# A nanobody against a bacterial PPC domain-containing protein

A tryptophan flanked by glutamates was the most distinctive residue of the site studied here, a surface of helix and strands on a bacterial PPC domain-containing protein. All structures and binding outcomes below were predicted by computer, not measured.

Target sequence: MKFVRQENEIIMRIERGEKVVESIKELCITEKIEGGFFYGLGAVDWVEVAHYNVPNKKYRSQEFEQAFEVTNLTGSIGVFASEVVVHAHITLSDTEMNAFGGHVVEAIVSGTMEILLTPLSRLQKISDDSIGLKIFDL

Starting nanobody: QVQLQESGGGLVQPGGSLRLSCAASGSTRSINDMGWYRQVPGKERELVATISSDGDTNFADSARGRFTISRGNAKNTVYLQMNNLKPEDTAVYYCWSRPNDENFPGTWGQGTQVTVSS

Predicted complex (target, then binder):
Amino acid sequence: MKFVRQENEIIMRIERGEKVVESIKELCITEKIEGGFFYGLGAVDWVEVAHYNVPNKKYRSQEFEQAFEVTNLTGSIGVFASEVVVHAHITLSDTEMNAFGGHVVEAIVSGTMEILLTPLSRLQKISDDSIGLKIFDL
Amino acid sequence: QVQLQESGGGLVQPGGSLRLSCAASGSTRSINDMGWYRQVPGKERELVATISSDGDTNFADSARGRFTISRGNAKNTVYLQMNNLKPEDTAVYYCWSRPNDENFPGTWGQGTQVTVSS
Repeated sequence: MKFVRQENEIIMRIERGEKVVESIKELCITEKIEGGFFYGLGAVDWVEVAHYNVPNKKYRSQEFEQAFEVTNLTGSIGVFASEVVVHAHITLSDTEMNAFGGHVVEAIVSGTMEILLTPLSRLQKISDDSIGLKIFDL
Repeated sequence: QVQLQESGGGLVQPGGSLRLSCAASGSTRSINDMGWYRQVPGKERELVATISSDGDTNFADSARGRFTISRGNAKNTVYLQMNNLKPEDTAVYYCWSRPNDENFPGTWGQGTQVTVSS
């Protein structure tokens, strides 16, 4: 992956064959980003998408291996237990232009992925046992 | 889904060595971290060592200096080299893996018994 800093933001490009979530986390670790938000667009040819059932506190996930346009990638950066946490959702369009998406576990870039990341001060996360998720400690 | 299969456990004398292996199959493209935990009957499962896809390692104090962790070239296999084994290392050793998302649950292997006795 490659990036440049422009004023208070980062322009990031993830290359063909690279992992989307992993690349964002690696950037945040190397650039010492402990808080932020990002959005982007691109193309992937493999993705694992999940949906969280709040009452049951469980994810269901599914893999898809085909060409997709990424019409939206949106996410946040925080810290939990001294570890950078990437939380991202994705919207995908297939070859028939049907759209679907959800929580993205991981995706592999088929063309390019272009991301604008806005770094913020450290955003601490904590466990909320009532919903089974890690949430911002605001 | 990810499936994890451990091997290499067994009986060893104090001061001896064992090498544990774990192979991942299934949805392995989402795996970021792999590692090893252990459990003594009646106690909670405890960390032994982890390794990220970038090769960053983390060790419990009890393992540091005696154990090493590594990943295979394809990053779907993790190894635990255990040297200078002591009776207190006796436990069931579990392979573990997870993706980058802390909210997404990790996966456990079935475990392999390590017994250190004279």

Numbering runs sequentially along each chain, without an antibody scheme. The binder's CDR1 lay by that tryptophan, W46, while CDR2 faced the helix bearing E22, K25 and E26, and CDR3 reached across the strands. Each trial made replacements in the parent sequence, the best binder design so far, and was compared with it.

## The helix and neighboring E83

Trial 1, D56R/E102P, was predicted to be beneficial and became the parent sequence. Binder E102 had sat near the like-charged target E83, and proline removed that charge while still resting against target V85. Position 56, previously without a steady contact, now put an arginine near the target's positive K25. Relief of repulsion at E83 seemed the likelier benefit, though neither replacement was tested alone.

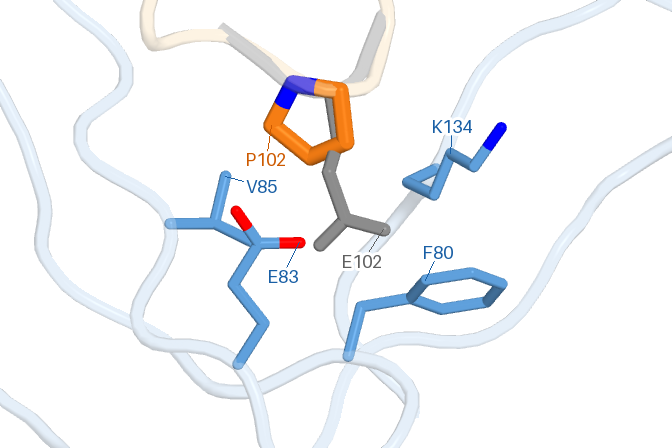
E102P beside target F80, E83, V85 and K134, with the old side chain gray, the new one orange and target residues blue. Each close-up shows one of several predicted models, with close polar atoms joined by dashes; the description keeps to bonds found in a majority of the models.

Trial 2, D54A, gave what was expected to be a stronger binder, and it was carried forward. The CDR2 aspartate had been close to target E26, whereas alanine packed against it, and binder R56 gained a salt bridge to the same glutamate. Removing the acid probably eased repulsion and let this charge pair form.

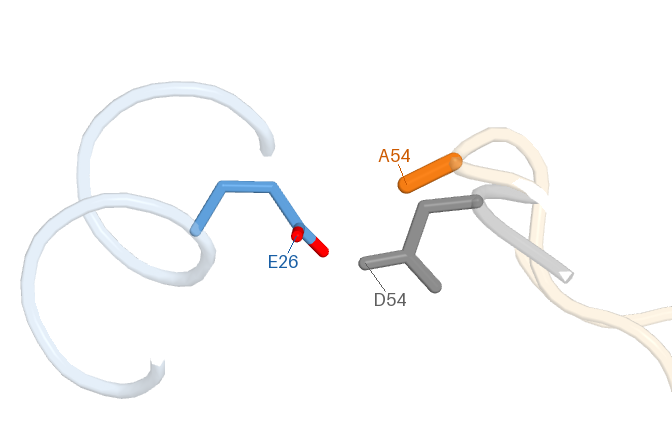
D54A with target E26.

In trial 3, D33Y/S53N was predicted to be helpful, and both replacements joined the parent sequence. Tyrosine removed another acid near target E83 and hydrogen-bonded to target K25. Asparagine kept the serine's hydrogen bond to target E22 and added packing. In CDR3, N100 gained a backbone hydrogen bond to K25, and P102 settled against E83. Either replacement may have contributed.

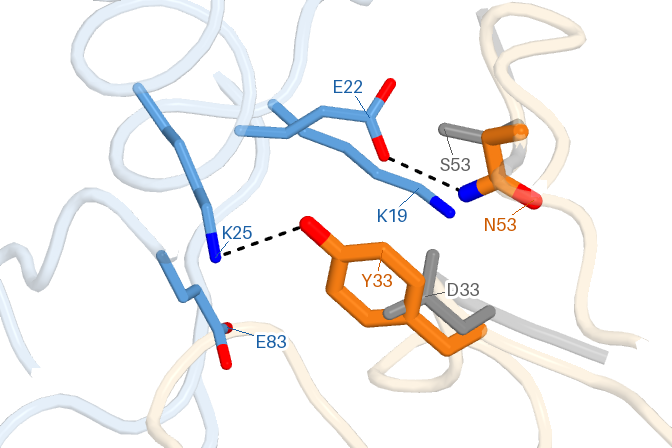
S53N and D33Y with target K19, E22, K25 and E83.

## The strands at H103, E48 and E83

Trial 4, D101I, was predicted to be harmful and was not kept. The CDR3 aspartate had hydrogen-bonded to target H103, while isoleucine could only pack against H103 and V105. Hydrogen bonds appeared elsewhere, but binder N100 and P102 lost their backbone bonds to target K25 and K134. The aspartate may therefore have helped position the whole loop.

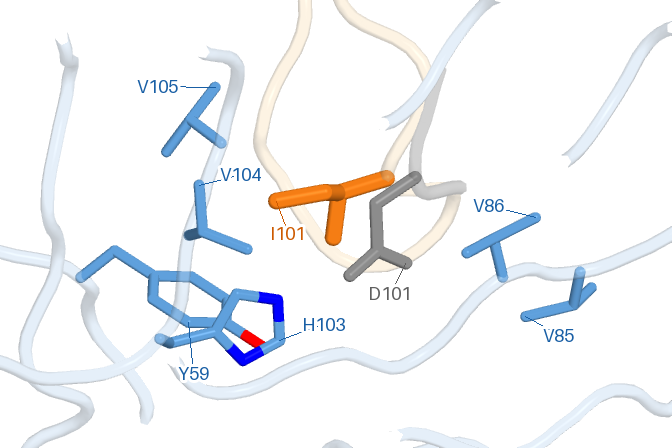
D101I with target Y59, V85, V86, H103, V104 and V105.

The variant in trial 5, S30D/D101L, was expected to be a much weaker binder. Binder S30 had hydrogen-bonded to target E48, and aspartate set a like charge there instead. Leucine packed against target Y59 and H103 but, like isoleucine, gave up the hydrogen bond. Both changes plausibly hurt, and the parent sequence stayed.

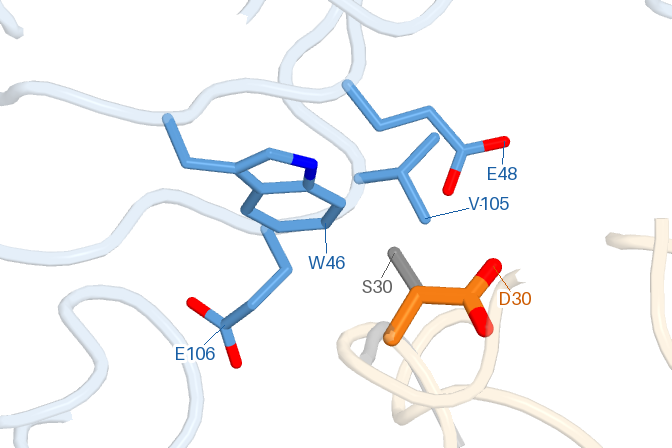
S30D with target W46, E48, V105 and E106.

Trial 6, R98F, was predicted to be strongly deleterious. Binder R98 had formed a salt bridge with target E83, despite lying near target K25, whereas phenylalanine found no steady contact. Binder Y33 and N100 also lost their hydrogen bonds to K25. The arginine apparently supported a network worth more than any repulsion from the lysine.

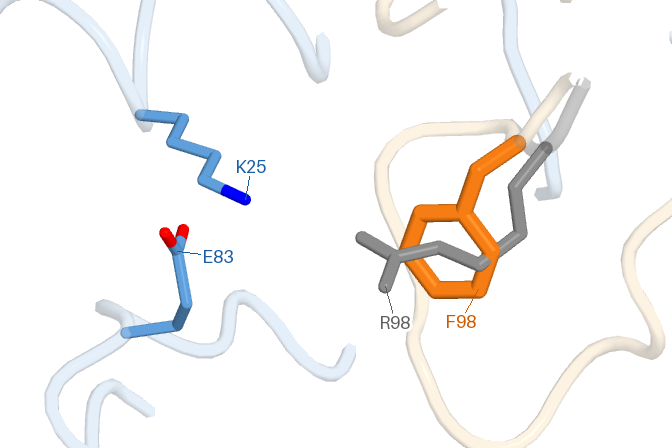
R98F with target K25 and E83.

## The W46 patch and the helix

For trial 7, R29F/R56I, the prediction was a much weaker binder. Binder R29 had lain against target W46 and formed salt bridges with E63 and E65. Phenylalanine kept the backbone hydrogen bond to target K19 and packed against W46 and I108, but could not pair with the acids. Isoleucine at 56 lost the bridge to target E26 and only grazed I29. Hydrophobic contact seemed a poor substitute for these charge pairs.

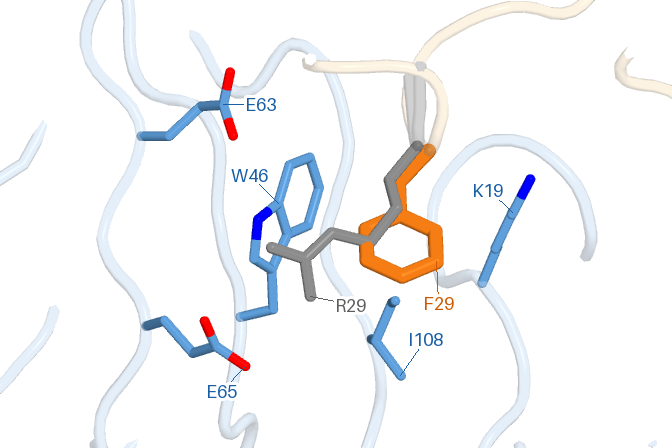
R29F with target K19, W46, E63, E65 and I108.

R29V/P102Q, in trial 8, was predicted to be very harmful. The short valine held none of the arginine's contacts. Binder P102 had rested against target E83, V85 and K134, but glutamine lay against target H103 and hydrogen-bonded to the V105 backbone. The whole binder shifted, perhaps through losing a CDR1 anchor, the proline's rigidity, or both.

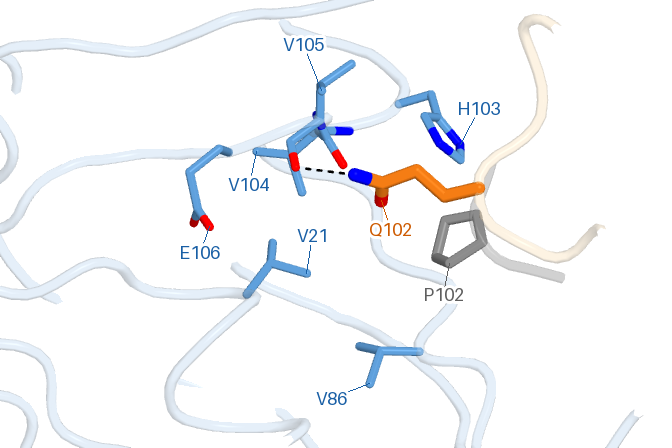
P102Q, with the old binder laid onto the new pose, near target V21, V86, H103, V104, V105 and E106.

Trial 9, A54D/R56D, was expected to yield a far weaker binder. It restored both original CDR2 aspartates, placing D54 near target E22 and E26, and D56 near E26, where the salt bridge had been. As trial 2 had suggested, this part of the helix appeared to repel acidic side chains.

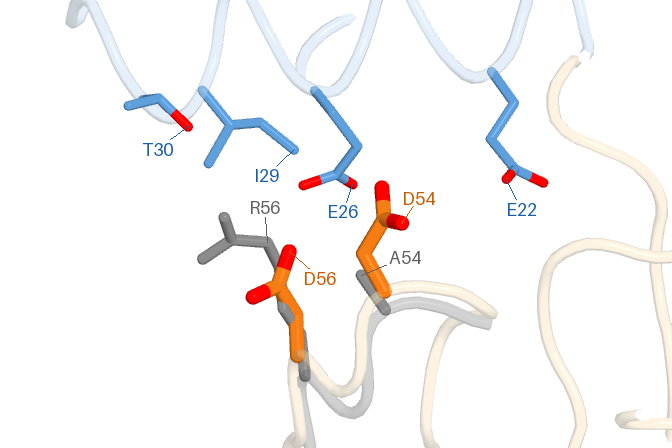
R56D and A54D with target E22, E26, I29 and T30.

## CDR1 and the target's glutamates

In trial 10, S30R/R98M was predicted to be highly deleterious. Arginine at 30 turned the hydrogen bond with target E48 into a salt bridge, but methionine at 98 lost the bridge to target E83 and made no steady contact. Binder P99 and N100 lost contacts too. The resemblance to R98F pointed to position 98, leaving the value of S30R unknown.

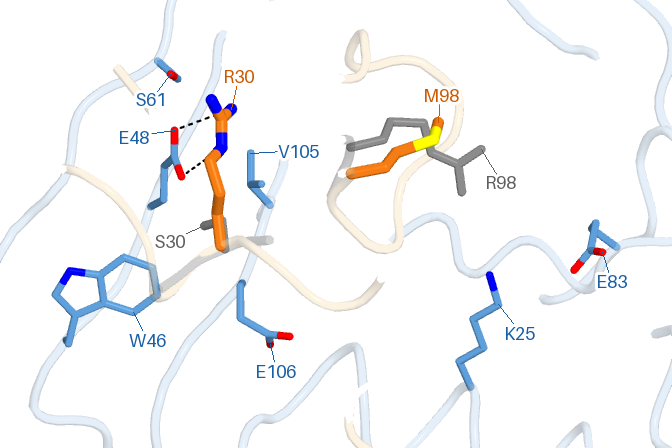
S30R and R98M with target K25, W46, E48, S61, E83, V105 and E106.

A much weaker binder was also expected from trial 11, S30P/Y33S. The original residues had hydrogen-bonded to target E48 and K25, respectively. Proline has no hydroxyl and restricts the backbone, and serine has far less reach than tyrosine. The variant could not be placed reliably on the target, so these remained only possible explanations.

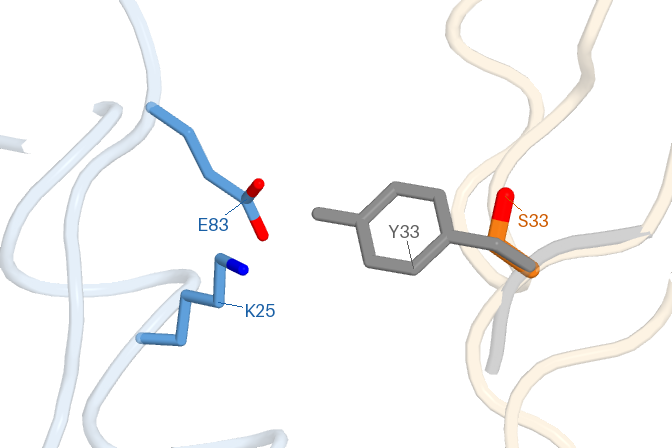
Y33S, with the variant laid onto the earlier design's pose, beside target K25 and E83.

Trial 12, R98Y/D101V, was predicted to be severely harmful. Tyrosine lost the salt bridge to target E83 and found no steady partner, while valine exchanged the hydrogen bond to target H103 for packing against H103 and V105. Binder N100 and P102 lost their backbone bonds, consistent with CDR3 relying on both polar anchors.

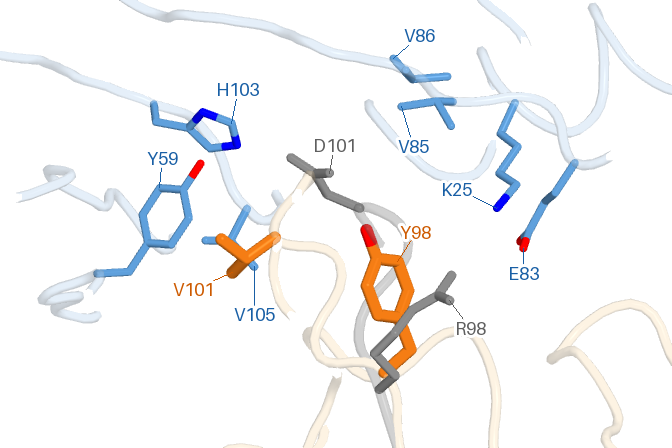
D101V and R98Y with target K25, Y59, E83, V85, V86, H103 and V105.

With R29Y/A54V, trial 13 was expected to give a far weaker binder. Tyrosine removed the charge that had paired with target E63 and E65, and valine added bulk where alanine had met target E26. No trustworthy binding arrangement emerged, so contacts could not show which mattered.

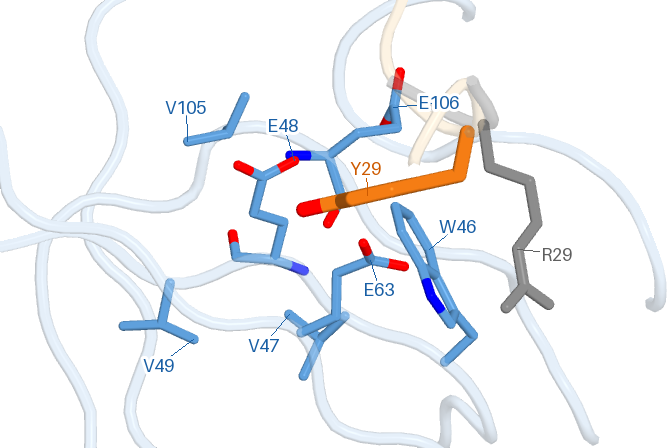
R29Y, with the variant laid onto the earlier design's pose, near target W46, E48, E63, V105 and E106.

## Around E22

Trial 14, N32S, was predicted to be neutral, and the parent sequence was retained. Both asparagine and serine merely brushed target E22, which suggested that this CDR1 side chain contributed little.

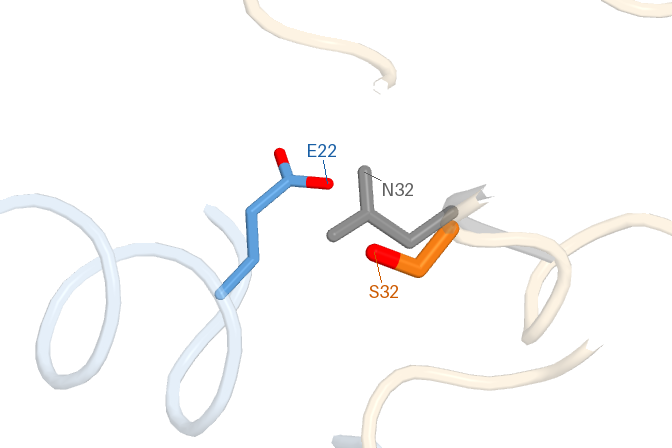
N32S with target E22.

N53H, in trial 15, was predicted to be harmless but no improvement, and was not adopted. Histidine hydrogen-bonded to target E22 and packed against it, as asparagine had, and binder N32 gained a hydrogen bond to E22. Either hydrogen-bond donor seemed to suit position 53.

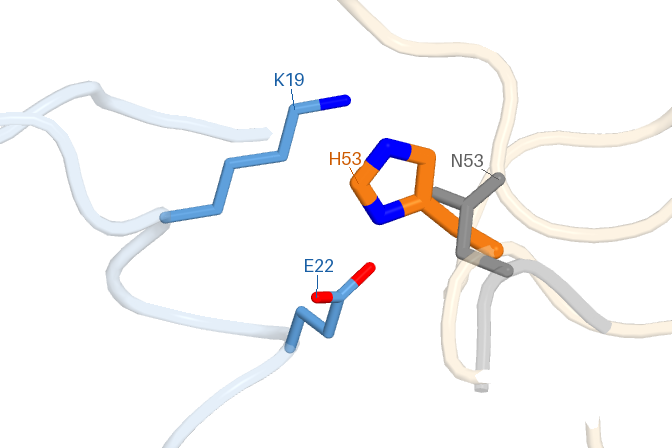
N53H with target K19 and E22.

## The aromatic residues Y59 and W46

Trial 16, F104G, was predicted to be deleterious. The CDR3 phenylalanine had covered target A50, Y59, H103 and V105. Glycine kept no steady contact, and binder P102 drew away from target E83. Lost nonpolar packing, perhaps with a looser loop, was the likely cause.

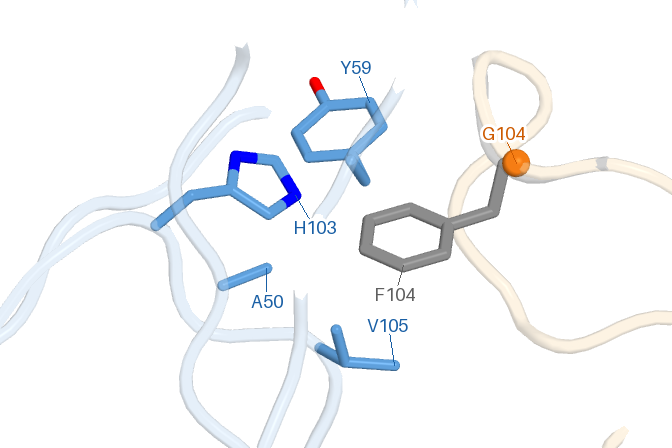
F104G with target A50, Y59, H103 and V105.

The R29S/R56G variant of trial 17 was expected to be a much weaker binder. Serine retained the backbone bond to target K19 and contact with W46, but not the salt bridges to E63 and E65. Glycine abandoned target E26 and I29. As in trial 7, the arginines' charges probably mattered, though their shares could not be separated.

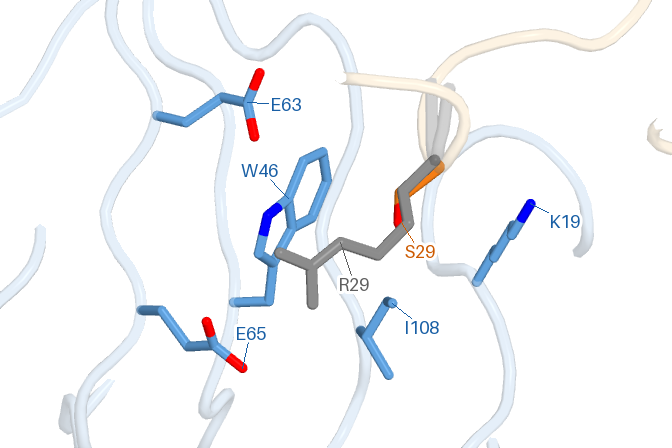
R29S with target K19, W46, E63, E65 and I108.

## What the target wants from a binder

The best design was that of trial 3, carrying D33Y/S53N/D54A/D56R/E102P. Its interface was modelled with confidence, and it was expected to be a much stronger binder than the starting nanobody.

Final sequence: QVQLQESGGGLVQPGGSLRLSCAASGSTRSINYMGWYRQVPGKERELVATISNAGRTNFADSARGRFTISRGNAKNTVYLQMNNLKPEDTAVYYCWSRPNDPNFPGTWGQGTQVTVSS

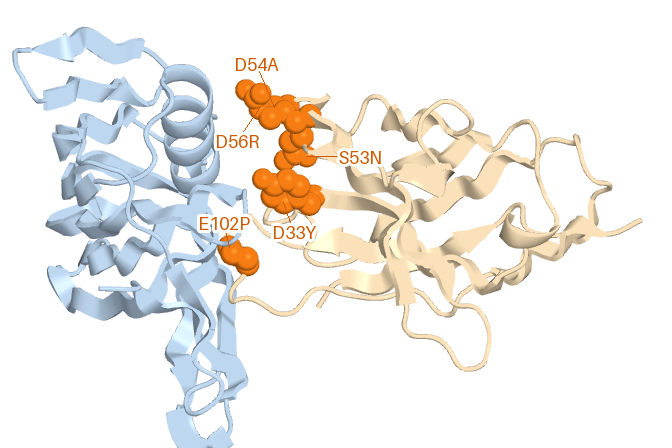
The final complex, with the target pale blue, the binder pale orange and side chains differing from the start as orange spheres.

The predictions favored meeting the target's glutamates with arginines: binder R98 at E83, R29 at E63 and E65 beside W46, and R56 at E26. The evidence was clearest for R98, since the other two were only changed in pairs. Binder D101 was favored as a hydrogen-bond partner for target H103, and F104 as a large nonpolar side chain over target Y59 and V105.

Around these anchors, the predictions favored alanine at binder position 54 and asparagine or histidine at 53, while 32 tolerated serine. S30, Y33 and P102 fitted well, though none was tested alone. They argued against acids at 54 and 56, probably also at 30, 33 and 102, and against trading salt bridges or the H103 hydrogen bond for hydrophobic contact.